# Changing a minibinder against a ChlI/MoxR AAA lid domain protein

The target is a ChlI/MoxR AAA lid domain-containing protein from the TACK group.

Target sequence, possibly a single domain: MKKYIVEIVNKIRSMKEIRIGPGPRASIWLYKGSRALAFIEGRGYVIPDDVKKIALLAIPHRFKLKPEVDIEPIEIVRKALEEVEVPKL

Starting minibinder: ALLRRLKRLFRKIKKILKLAGKHAKEKNRAKLEEAYEALMDAIDEFFDIMEEIAEAAARRRRTRRDEQIARLFPEIARLLREVVEKISKLLKA

Modelled complex:
């Protein structure tokens, strides 16, 4: 799951719409947040859906878009999630 | 301690939403921006609490207090998402 989290953050940082990408703390939040969500859901393991839910909550406010971009930050996160390969199992 | 923090956070987020609605009706953009910043602080606190929960989960089995936290946590997450979307729409206008 760590690889998937890193890929999501790196995907966002590489997008042309991004002026200031998410910092290193974003990966930590996805990792720890997804583990907390799995625990709350009664699971001892993280699934990709946990990471996606945390990303949509946490990441839209952790980057800055270029001034000319007229796209909602949450839509940037959705696009990145669609483009990153979801790990099996 | 974590449960108290979550309950306080839940009440704080509800207050932020109420104030944002008021500021939007008054067309007070400066106050609406203040509400947005308060929301960002609430999200940071939420993730601080999540970090503590994740650390506890790594060391121990689920307790009855964890069950109370599990019940409240999804409600807070849902509320945060709703409030972020609403305030973002108001600021976009």
């Amino acid at each position: 799951m760590k690889k998937y989290i890193v890929e999501i953050v790196n995907k966002i940082r590489s997008m042309k719409e991004i002026r200031i990408g998410p910092g290193p703390r974003a990966s930590i939040w996805l990792y720890k947040g997804s583990r907390a969500l799995a625990f709350i859901e009664g699971r001892g393991y993280v699934i990709p859906d946990d990471v996606k839910k945390i990303a949509l909550l946490a990441i839209p406010h952790r980057f800055k878009l270029k001034p000319e971009v007229d796209i909602e930050p949450i839509e940037i996160v959705r696009k990145a999630l669609e483009e990153v390969e979801v790990p099996k199992l | 301690a974590l449960l108290r923090r979550l309950k306080r956070l839940f009440r704080k987020i509800k207050k932020i939403l109420k104030l944002a609605g008021k500021h939007a009706k008054e067309k007070n953009r400066a106050k609406l921006e203040e509400a947005y910043e308060a929301l960002m602080d609430a999200i940071d606190e939420f993730f601080d609490i999540m970090e503590e929960i994740a650390e506890a989960a790594a060391r121990r089995r689920r307790t009855r207090r964890d069950e109370q936290i599990a019940r409240l946590f999804p409600e807070i997450a849902r509320l945060l998402r709703e409030v972020v979307e609403k305030i973002s729409k108001l600021l976009k206008a």

All structures and binding effects here are computed estimates that experiments would have to confirm.

## The face formed by binder helices 2 and 3

Are the binder changes p.Met40Thr, p.Glu51Trp and p.Arg62Leu tolerated together without loss of affinity? On helix 2, Met40 rests on target His61 and Glu51 forms a salt bridge with target Lys32. The binder's loop residue Arg62 lies against target Phe39 and hydrogen-bonds to the backbone of target Ile40.

Yes, predicted affinity is about unchanged, and the starting design remains the incumbent, the best design so far. Thr40 and Trp51 keep the same partners, without the salt bridge, while Leu62 only grazes target Phe39. The binder shifts and brings its Ala77 and Arg81 onto target Leu57, which may offset the losses.

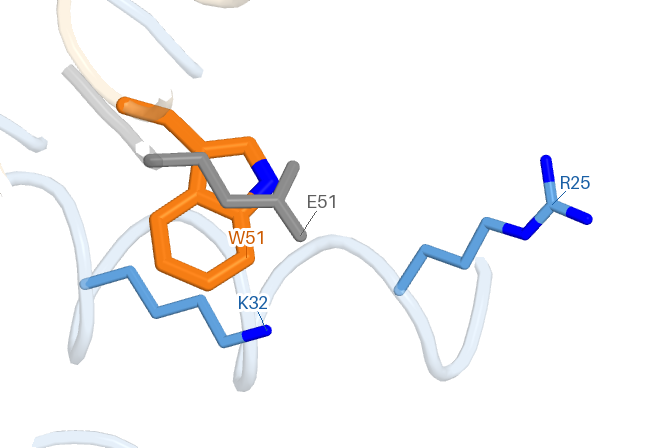
The change p.Glu51Trp beside target Arg25 and Lys32, with the old side chain gray, the new one orange and target residues blue. In every panel, a dashed line is a polar contact in that particular model; the text counts only contacts that most of the models share.

What is your call on p.Phe47Met, p.Pro74Arg and p.Ala77His: keep, cut or indifferent? Binder Phe47 sits among target Trp29, Ile54, Leu57 and Ala58. On helix 3, Pro74 has no steady partner and Ala77 just brushes target Leu57.

Keep; predicted binding improves greatly, and this mutant becomes the incumbent. Met47 rests on target Trp29 and Ala58, Arg74 forms a salt bridge with target Glu41, and His77 skims target Lys53 and Leu57. Binder Asp44 also gains a hydrogen bond to target His61. The new charge pair and the removal of a proline from a helix could both help, but no single change can take the credit.

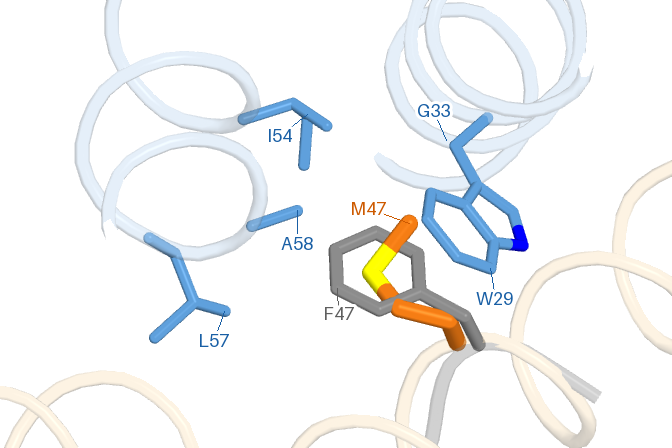
The change p.Phe47Met among target Trp29, Ile54, Leu57 and Ala58.

What would you expect p.Met40Tyr to do to the strength of binding, if anything? Binder Met40 lies against target His61.

Probably weaken it, according to the prediction, so the incumbent stays. Tyr40 still meets target His61, but binder Ile43 loses its contact with that histidine. In this setting, the stiffer ring may disturb the packing of its neighbor one turn along the helix.

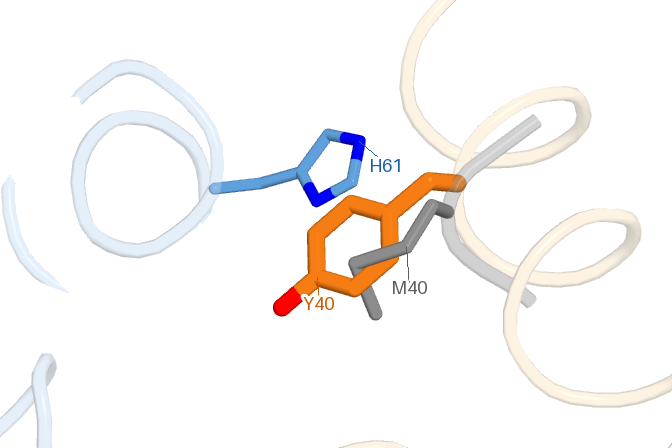
The change p.Met40Tyr next to target His61.

Could p.Ile69His with p.Arg74Tyr cost the binder some of its grip? On helix 3, Ile69 only grazes target Ile40, while Arg74 pairs with target Glu41.

Yes, the modelled grip loosens, and both changes are dropped. His69 has no steady partner, whereas Tyr74 lies across target Leu37, Ile40 and Glu41 and hydrogen-bonds to the glutamate. That broader contact may be worth less than the salt bridge, although His69 could also be responsible.

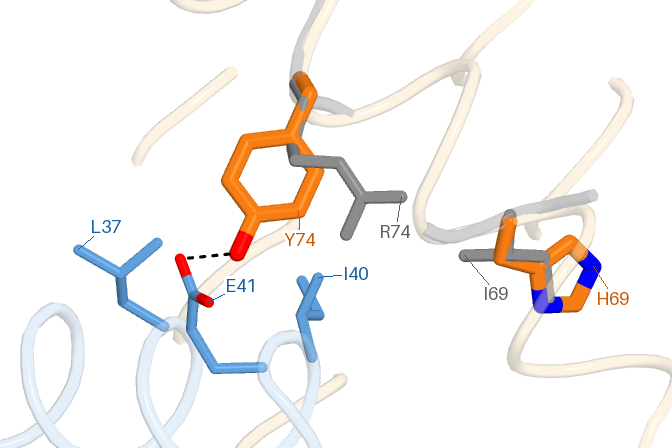
The changes p.Arg74Tyr and p.Ile69His with target Leu37, Ile40 and Glu41.

How should the mutant with p.Tyr36Arg and p.Phe73Val rank against the incumbent? Binder Tyr36, on helix 2, makes no steady target contact, and Phe73, on helix 3, covers target Leu37 and Ile40.

Above it in predicted binding, so both changes carry forward. Arg36 has no steady partner either, and Val73 keeps only target Ile40. Binder Met50 moves from target Gly33 and Ile54 to target Leu37 and Ile40, and binder Ser88 gains a hydrogen bond to target Glu72. The smaller valine may give the methionine room to settle, though an indirect effect of Arg36 is possible.

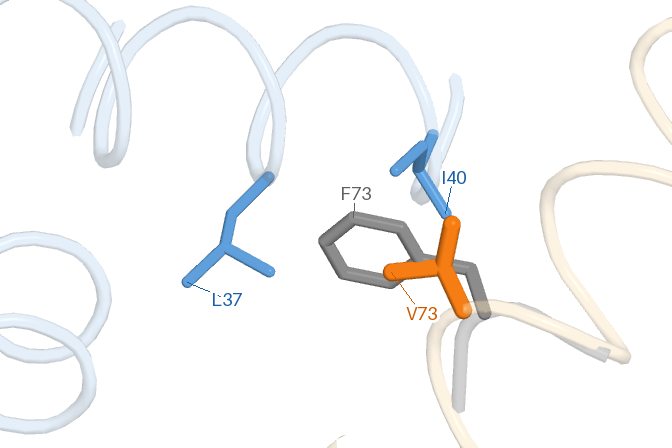
The change p.Phe73Val beside target Leu37 and Ile40.

## The middle of binder helix 2

Does the p.Met50Ile mutant gain or lose affinity? Binder Met50 now lies on a hydrophobic patch made of target Ala36, Leu37 and Ile40.

It loses a great deal of predicted affinity, so Met50 stays. Ile50 touches target Gly33 and Ala36 but no longer reaches Leu37 or Ile40, and a new hydrogen bond from binder Glu51 to target Trp29 does not compensate. Isoleucine is hydrophobic too, but it branches near the backbone and probably lacks the reach this patch requires.

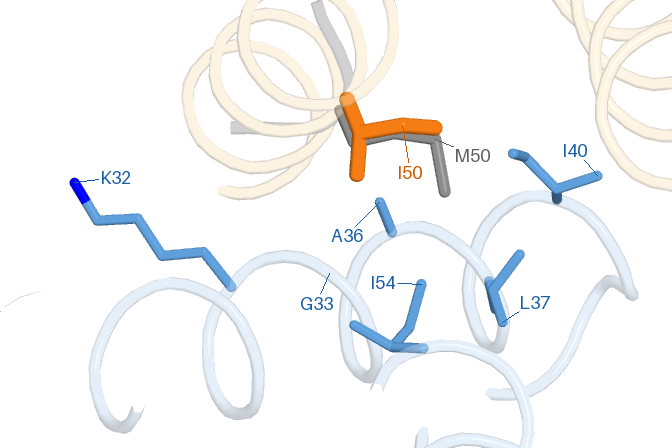
The change p.Met50Ile among target Gly33, Ala36, Leu37 and Ile40.

Are p.Ile43Val, p.Met50Arg and p.Ala58Gly tolerated without loss of affinity? Binder Ile43 rests on target Leu57 and His61, Met50 covers target Ala36, Leu37 and Ile40, and binder Ala58 brushes target Arg35.

No, predicted affinity falls sharply, and the incumbent stands. The mutant cannot be placed on the target with confidence, so its contacts are unknown. Forcing a charged arginine into a hydrophobic patch is a plausible cause, but valine also shortens a contacting side chain and glycine tends to destabilize helices.

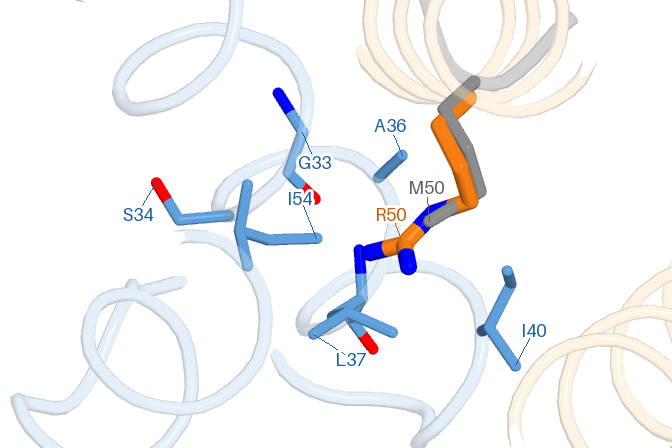
The change p.Met50Arg, laid onto the earlier design's pose, near target Gly33, Ala36, Leu37 and Ile40.

Keep, cut or indifferent: which suits p.Ile43Ala? Binder Ile43 spans target Leu57 and His61.

Cut; computed binding is much worse. Ala43 hardly reaches target His61 and leaves Leu57 altogether, while binder Asp44 loses its contact with target Trp29. Salt bridges appear from binder Glu85 to target Arg78 and from binder Lys92 to target Asp70, but they apparently cannot replace hydrophobic bulk at position 43.

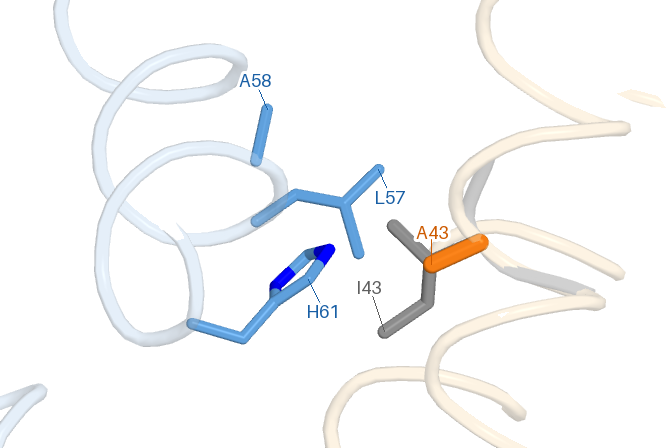
The change p.Ile43Ala beside target Leu57, Ala58 and His61.

## Binder helix 3 and the contact with target Lys32

What, if anything, would you expect p.Ala70Glu to do to binding? Binder Ala70, on helix 3, sits against target Ile40.

It is predicted to weaken binding severely, so alanine stays. Glu70 still touches target Ile40, but binder Ile53 and Ala54 lose target Ala36 and Lys32 respectively, and binder Arg62 loses a hydrogen bond to the backbone of target Phe39. A larger, charged side chain probably fits poorly against isoleucine and unsettles the surrounding contacts.

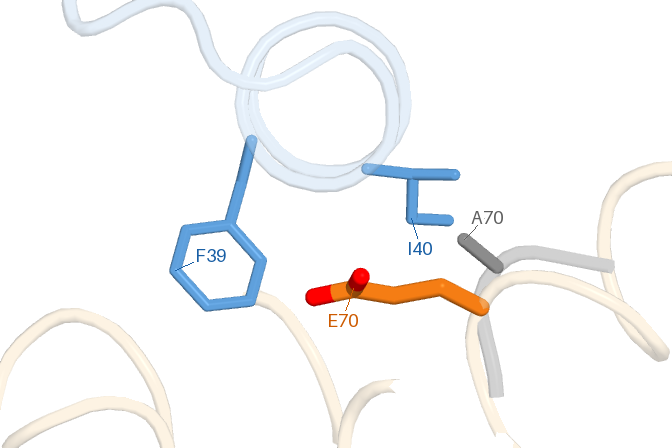
The change p.Ala70Glu next to target Phe39 and Ile40.

Could p.His77Phe cost the binder some of its grip? In the incumbent, His77 lies against target Lys53 and Leu57.

No, the predicted grip stays about as before, and the incumbent is retained. Phe77 keeps both partners and adds target Leu37 and Ile54. The contacts do not explain why this extra hydrophobic packing brings no benefit.

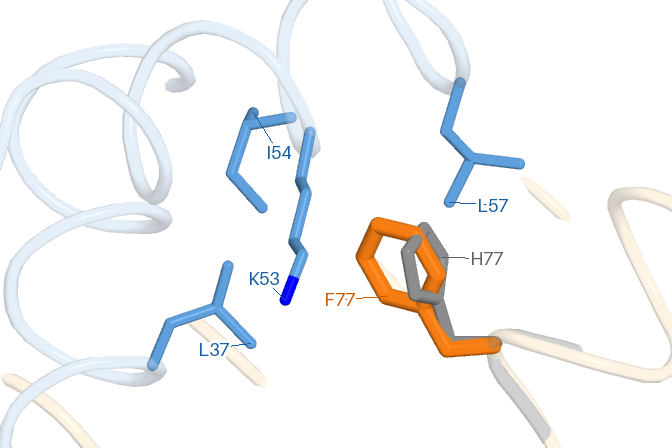
The change p.His77Phe among target Leu37, Lys53, Ile54 and Leu57.

Where should the p.Glu51Val mutant rank against the incumbent? Binder Glu51 rests against target Lys32, though without the salt bridge it had in the starting design.

Above it in computed binding, making this the new incumbent. Val51 touches the same lysine, so the contacts offer little explanation. One possibility is that a glutamate without a salt bridge is costly to shield from water, while a small nonpolar group suits the hydrocarbon stem of lysine.

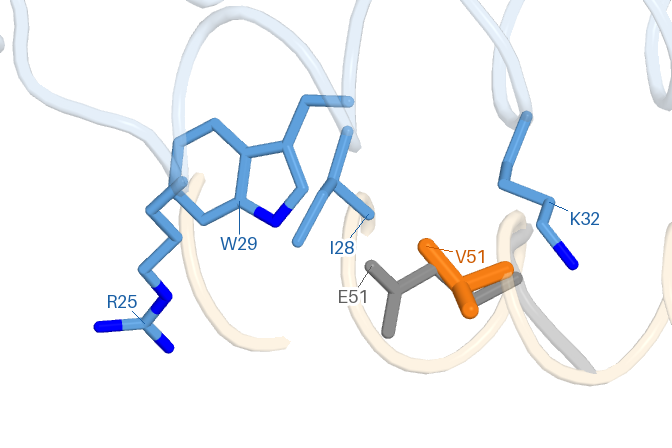
The change p.Glu51Val with target Arg25, Ile28, Trp29 and Lys32.

## From target His61 to target Phe39

Does a mutant combining p.Met40Tyr, p.Asp44Asn and p.His77Tyr gain or lose affinity? Binder Met40 touches target His61, and His77 touches target Lys53 and Leu57. Binder Asp44 rests on target Trp29, hydrogen-bonds to target His61 and forms a salt bridge with target Arg62.

It gains predicted affinity, and all three changes carry forward. Tyr40 stays on the histidine, and Asn44 gives up only the salt bridge. Tyr77 keeps its partners and adds a hydrogen bond to the backbone of target Lys53, while binder Arg81 gains target Leu56. Since p.Met40Tyr alone was unfavorable earlier, the benefit may come from the other changes, perhaps from the Tyr77 hydroxyl that phenylalanine lacks.

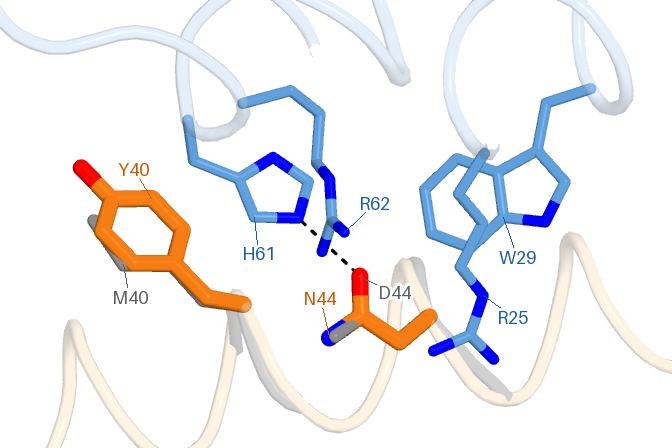
The changes p.Asp44Asn and p.Met40Tyr near target Arg25, Trp29, His61 and Arg62.

Can the binder tolerate p.Tyr40Trp with p.Phe46Asp without losing affinity? On helix 2, Tyr40 leans on target His61 and Phe46 on target Leu57.

No, much of the predicted affinity is lost, and neither change is kept. Trp40 still meets target His61, but Asp46 scarcely reaches target Leu57, and binder Ile53 loses target Phe39. Replacing an aromatic ring with a short acid beside leucine seems the likelier cause, although the changes are not tested separately.

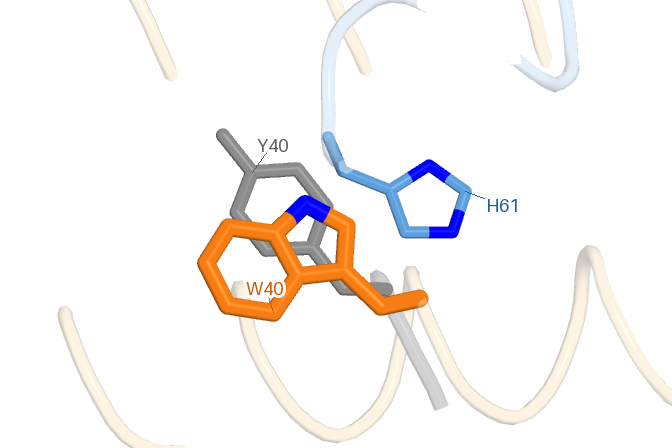
The change p.Tyr40Trp beside target His61.

Would you keep, cut or be indifferent to p.Met47Leu, p.Arg62Leu and p.Val73Ile? Binder Met47 contacts target Trp29, Ile54 and Ala58, and Val73 contacts target Ile40. Binder Arg62 lies over target Phe39 and Gly42 and hydrogen-bonds to the target backbone at Phe39 and Ile40.

Cut; predicted binding worsens. Leu47 and Ile73 keep their partners, but Leu62 only touches target Phe39. Binder Ile43 and Asp66 also lose target Ala58 and Phe39 respectively. The missing hydrogen bonds may matter, yet p.Arg62Leu was tolerated in an earlier combination with a shifted pose, so the altered shapes at 47 and 73 remain suspects.

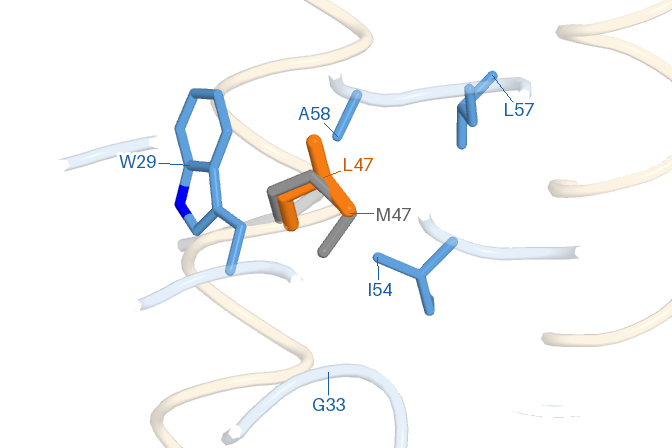
The change p.Met47Leu among target Trp29, Ile54, Leu57 and Ala58.

What effect on binding strength would you expect from p.Tyr40Glu? Binder Tyr40 sits against target His61.

Probably none, as computed binding is about level, and Tyr40 stays. Glu40 also touches the histidine, while binder Ala54 gains target Arg35 and binder Ser88 hydrogen-bonds to target Glu72. Every side chain tried at position 40 reaches target His61, which suggests that this contact does not depend on an aromatic ring.

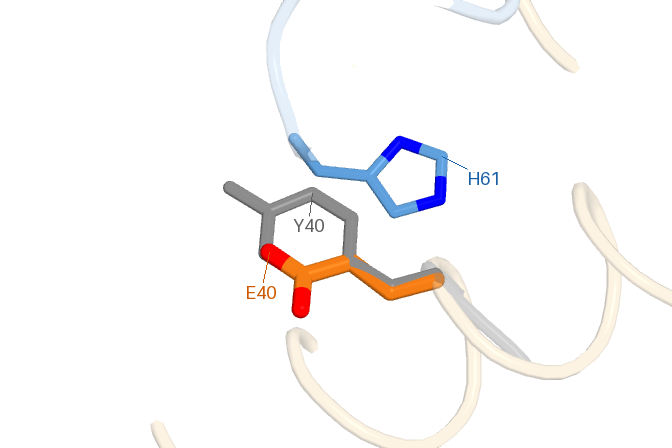
The change p.Tyr40Glu next to target His61.

Could p.Ala54Met, p.Ala70Ser and p.Arg74Glu together cost the binder some grip? Binder Ala54 sits on target Lys32 and Ala36, Ala70 meets target Ile40, and Arg74 pairs with target Glu41.

Yes, the predicted grip loosens greatly, and the incumbent stands. Met54 lies on target Arg35, Ala36 and Phe39, and Ser70 adds a hydrogen bond to the backbone of target Ile40. Glu74 has no steady partner. Reversing the charge opposite target Glu41 probably hurts, and enlarging the two alanines may add crowding.

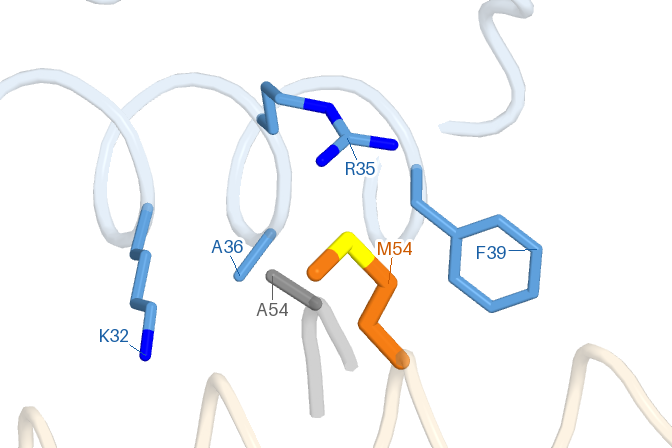
The change p.Ala54Met with target Lys32, Arg35, Ala36 and Phe39.

## The whole interface

The best design overall carries p.Tyr36Arg, p.Met40Tyr, p.Asp44Asn, p.Phe47Met, p.Glu51Val, p.Phe73Val, p.Pro74Arg and p.Ala77Tyr. It is predicted to bind far better than the starting design, and its interface is modelled with confidence.

Final sequence: ALLRRLKRLFRKIKKILKLAGKHAKEKNRAKLEEAREALYDAINEFMDIMVEIAEAAARRRRTRRDEQIARLVREIYRLLREVVEKISKLLKA

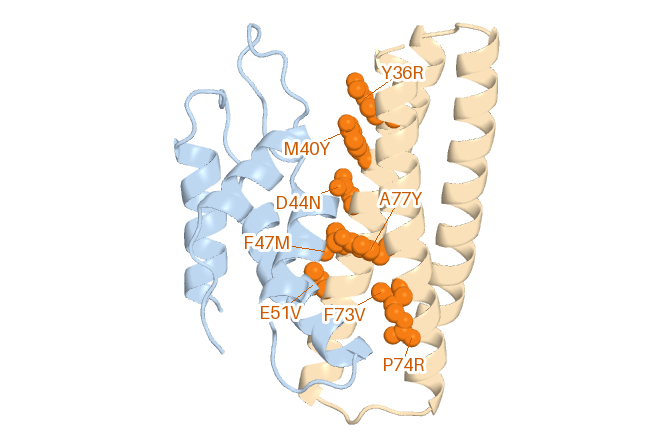
The final complex, with the target pale blue, the binder pale orange and side chains that differ from the start as orange spheres.

The predictions favor a hydrophobic face on binder helix 2. The clearest evidence supports a long, flexible Met50 over target Ala36, Leu37 and Ile40, a bulky Ile43 against target Leu57 and His61, and a small nonpolar Val51 beside target Lys32. On helix 3, they favor a compact Ala70 against target Ile40.

Combined changes give less direct support to Phe46 on target Leu57, Met47 on target Trp29, Val73 on target Ile40 and a positive Arg74 opposite target Glu41. The same holds for hydrogen bonds from binder Arg62 and Tyr77 to the target backbone. Binder position 40 appears less demanding.

The predictions argue against shortening binder residues 43 or 50, placing charge against the hydrophobic surface at 46, 50 or 70, and giving up the positive charge at 74. They favor side chains that match the local shape and charge over those that simply touch more of the target.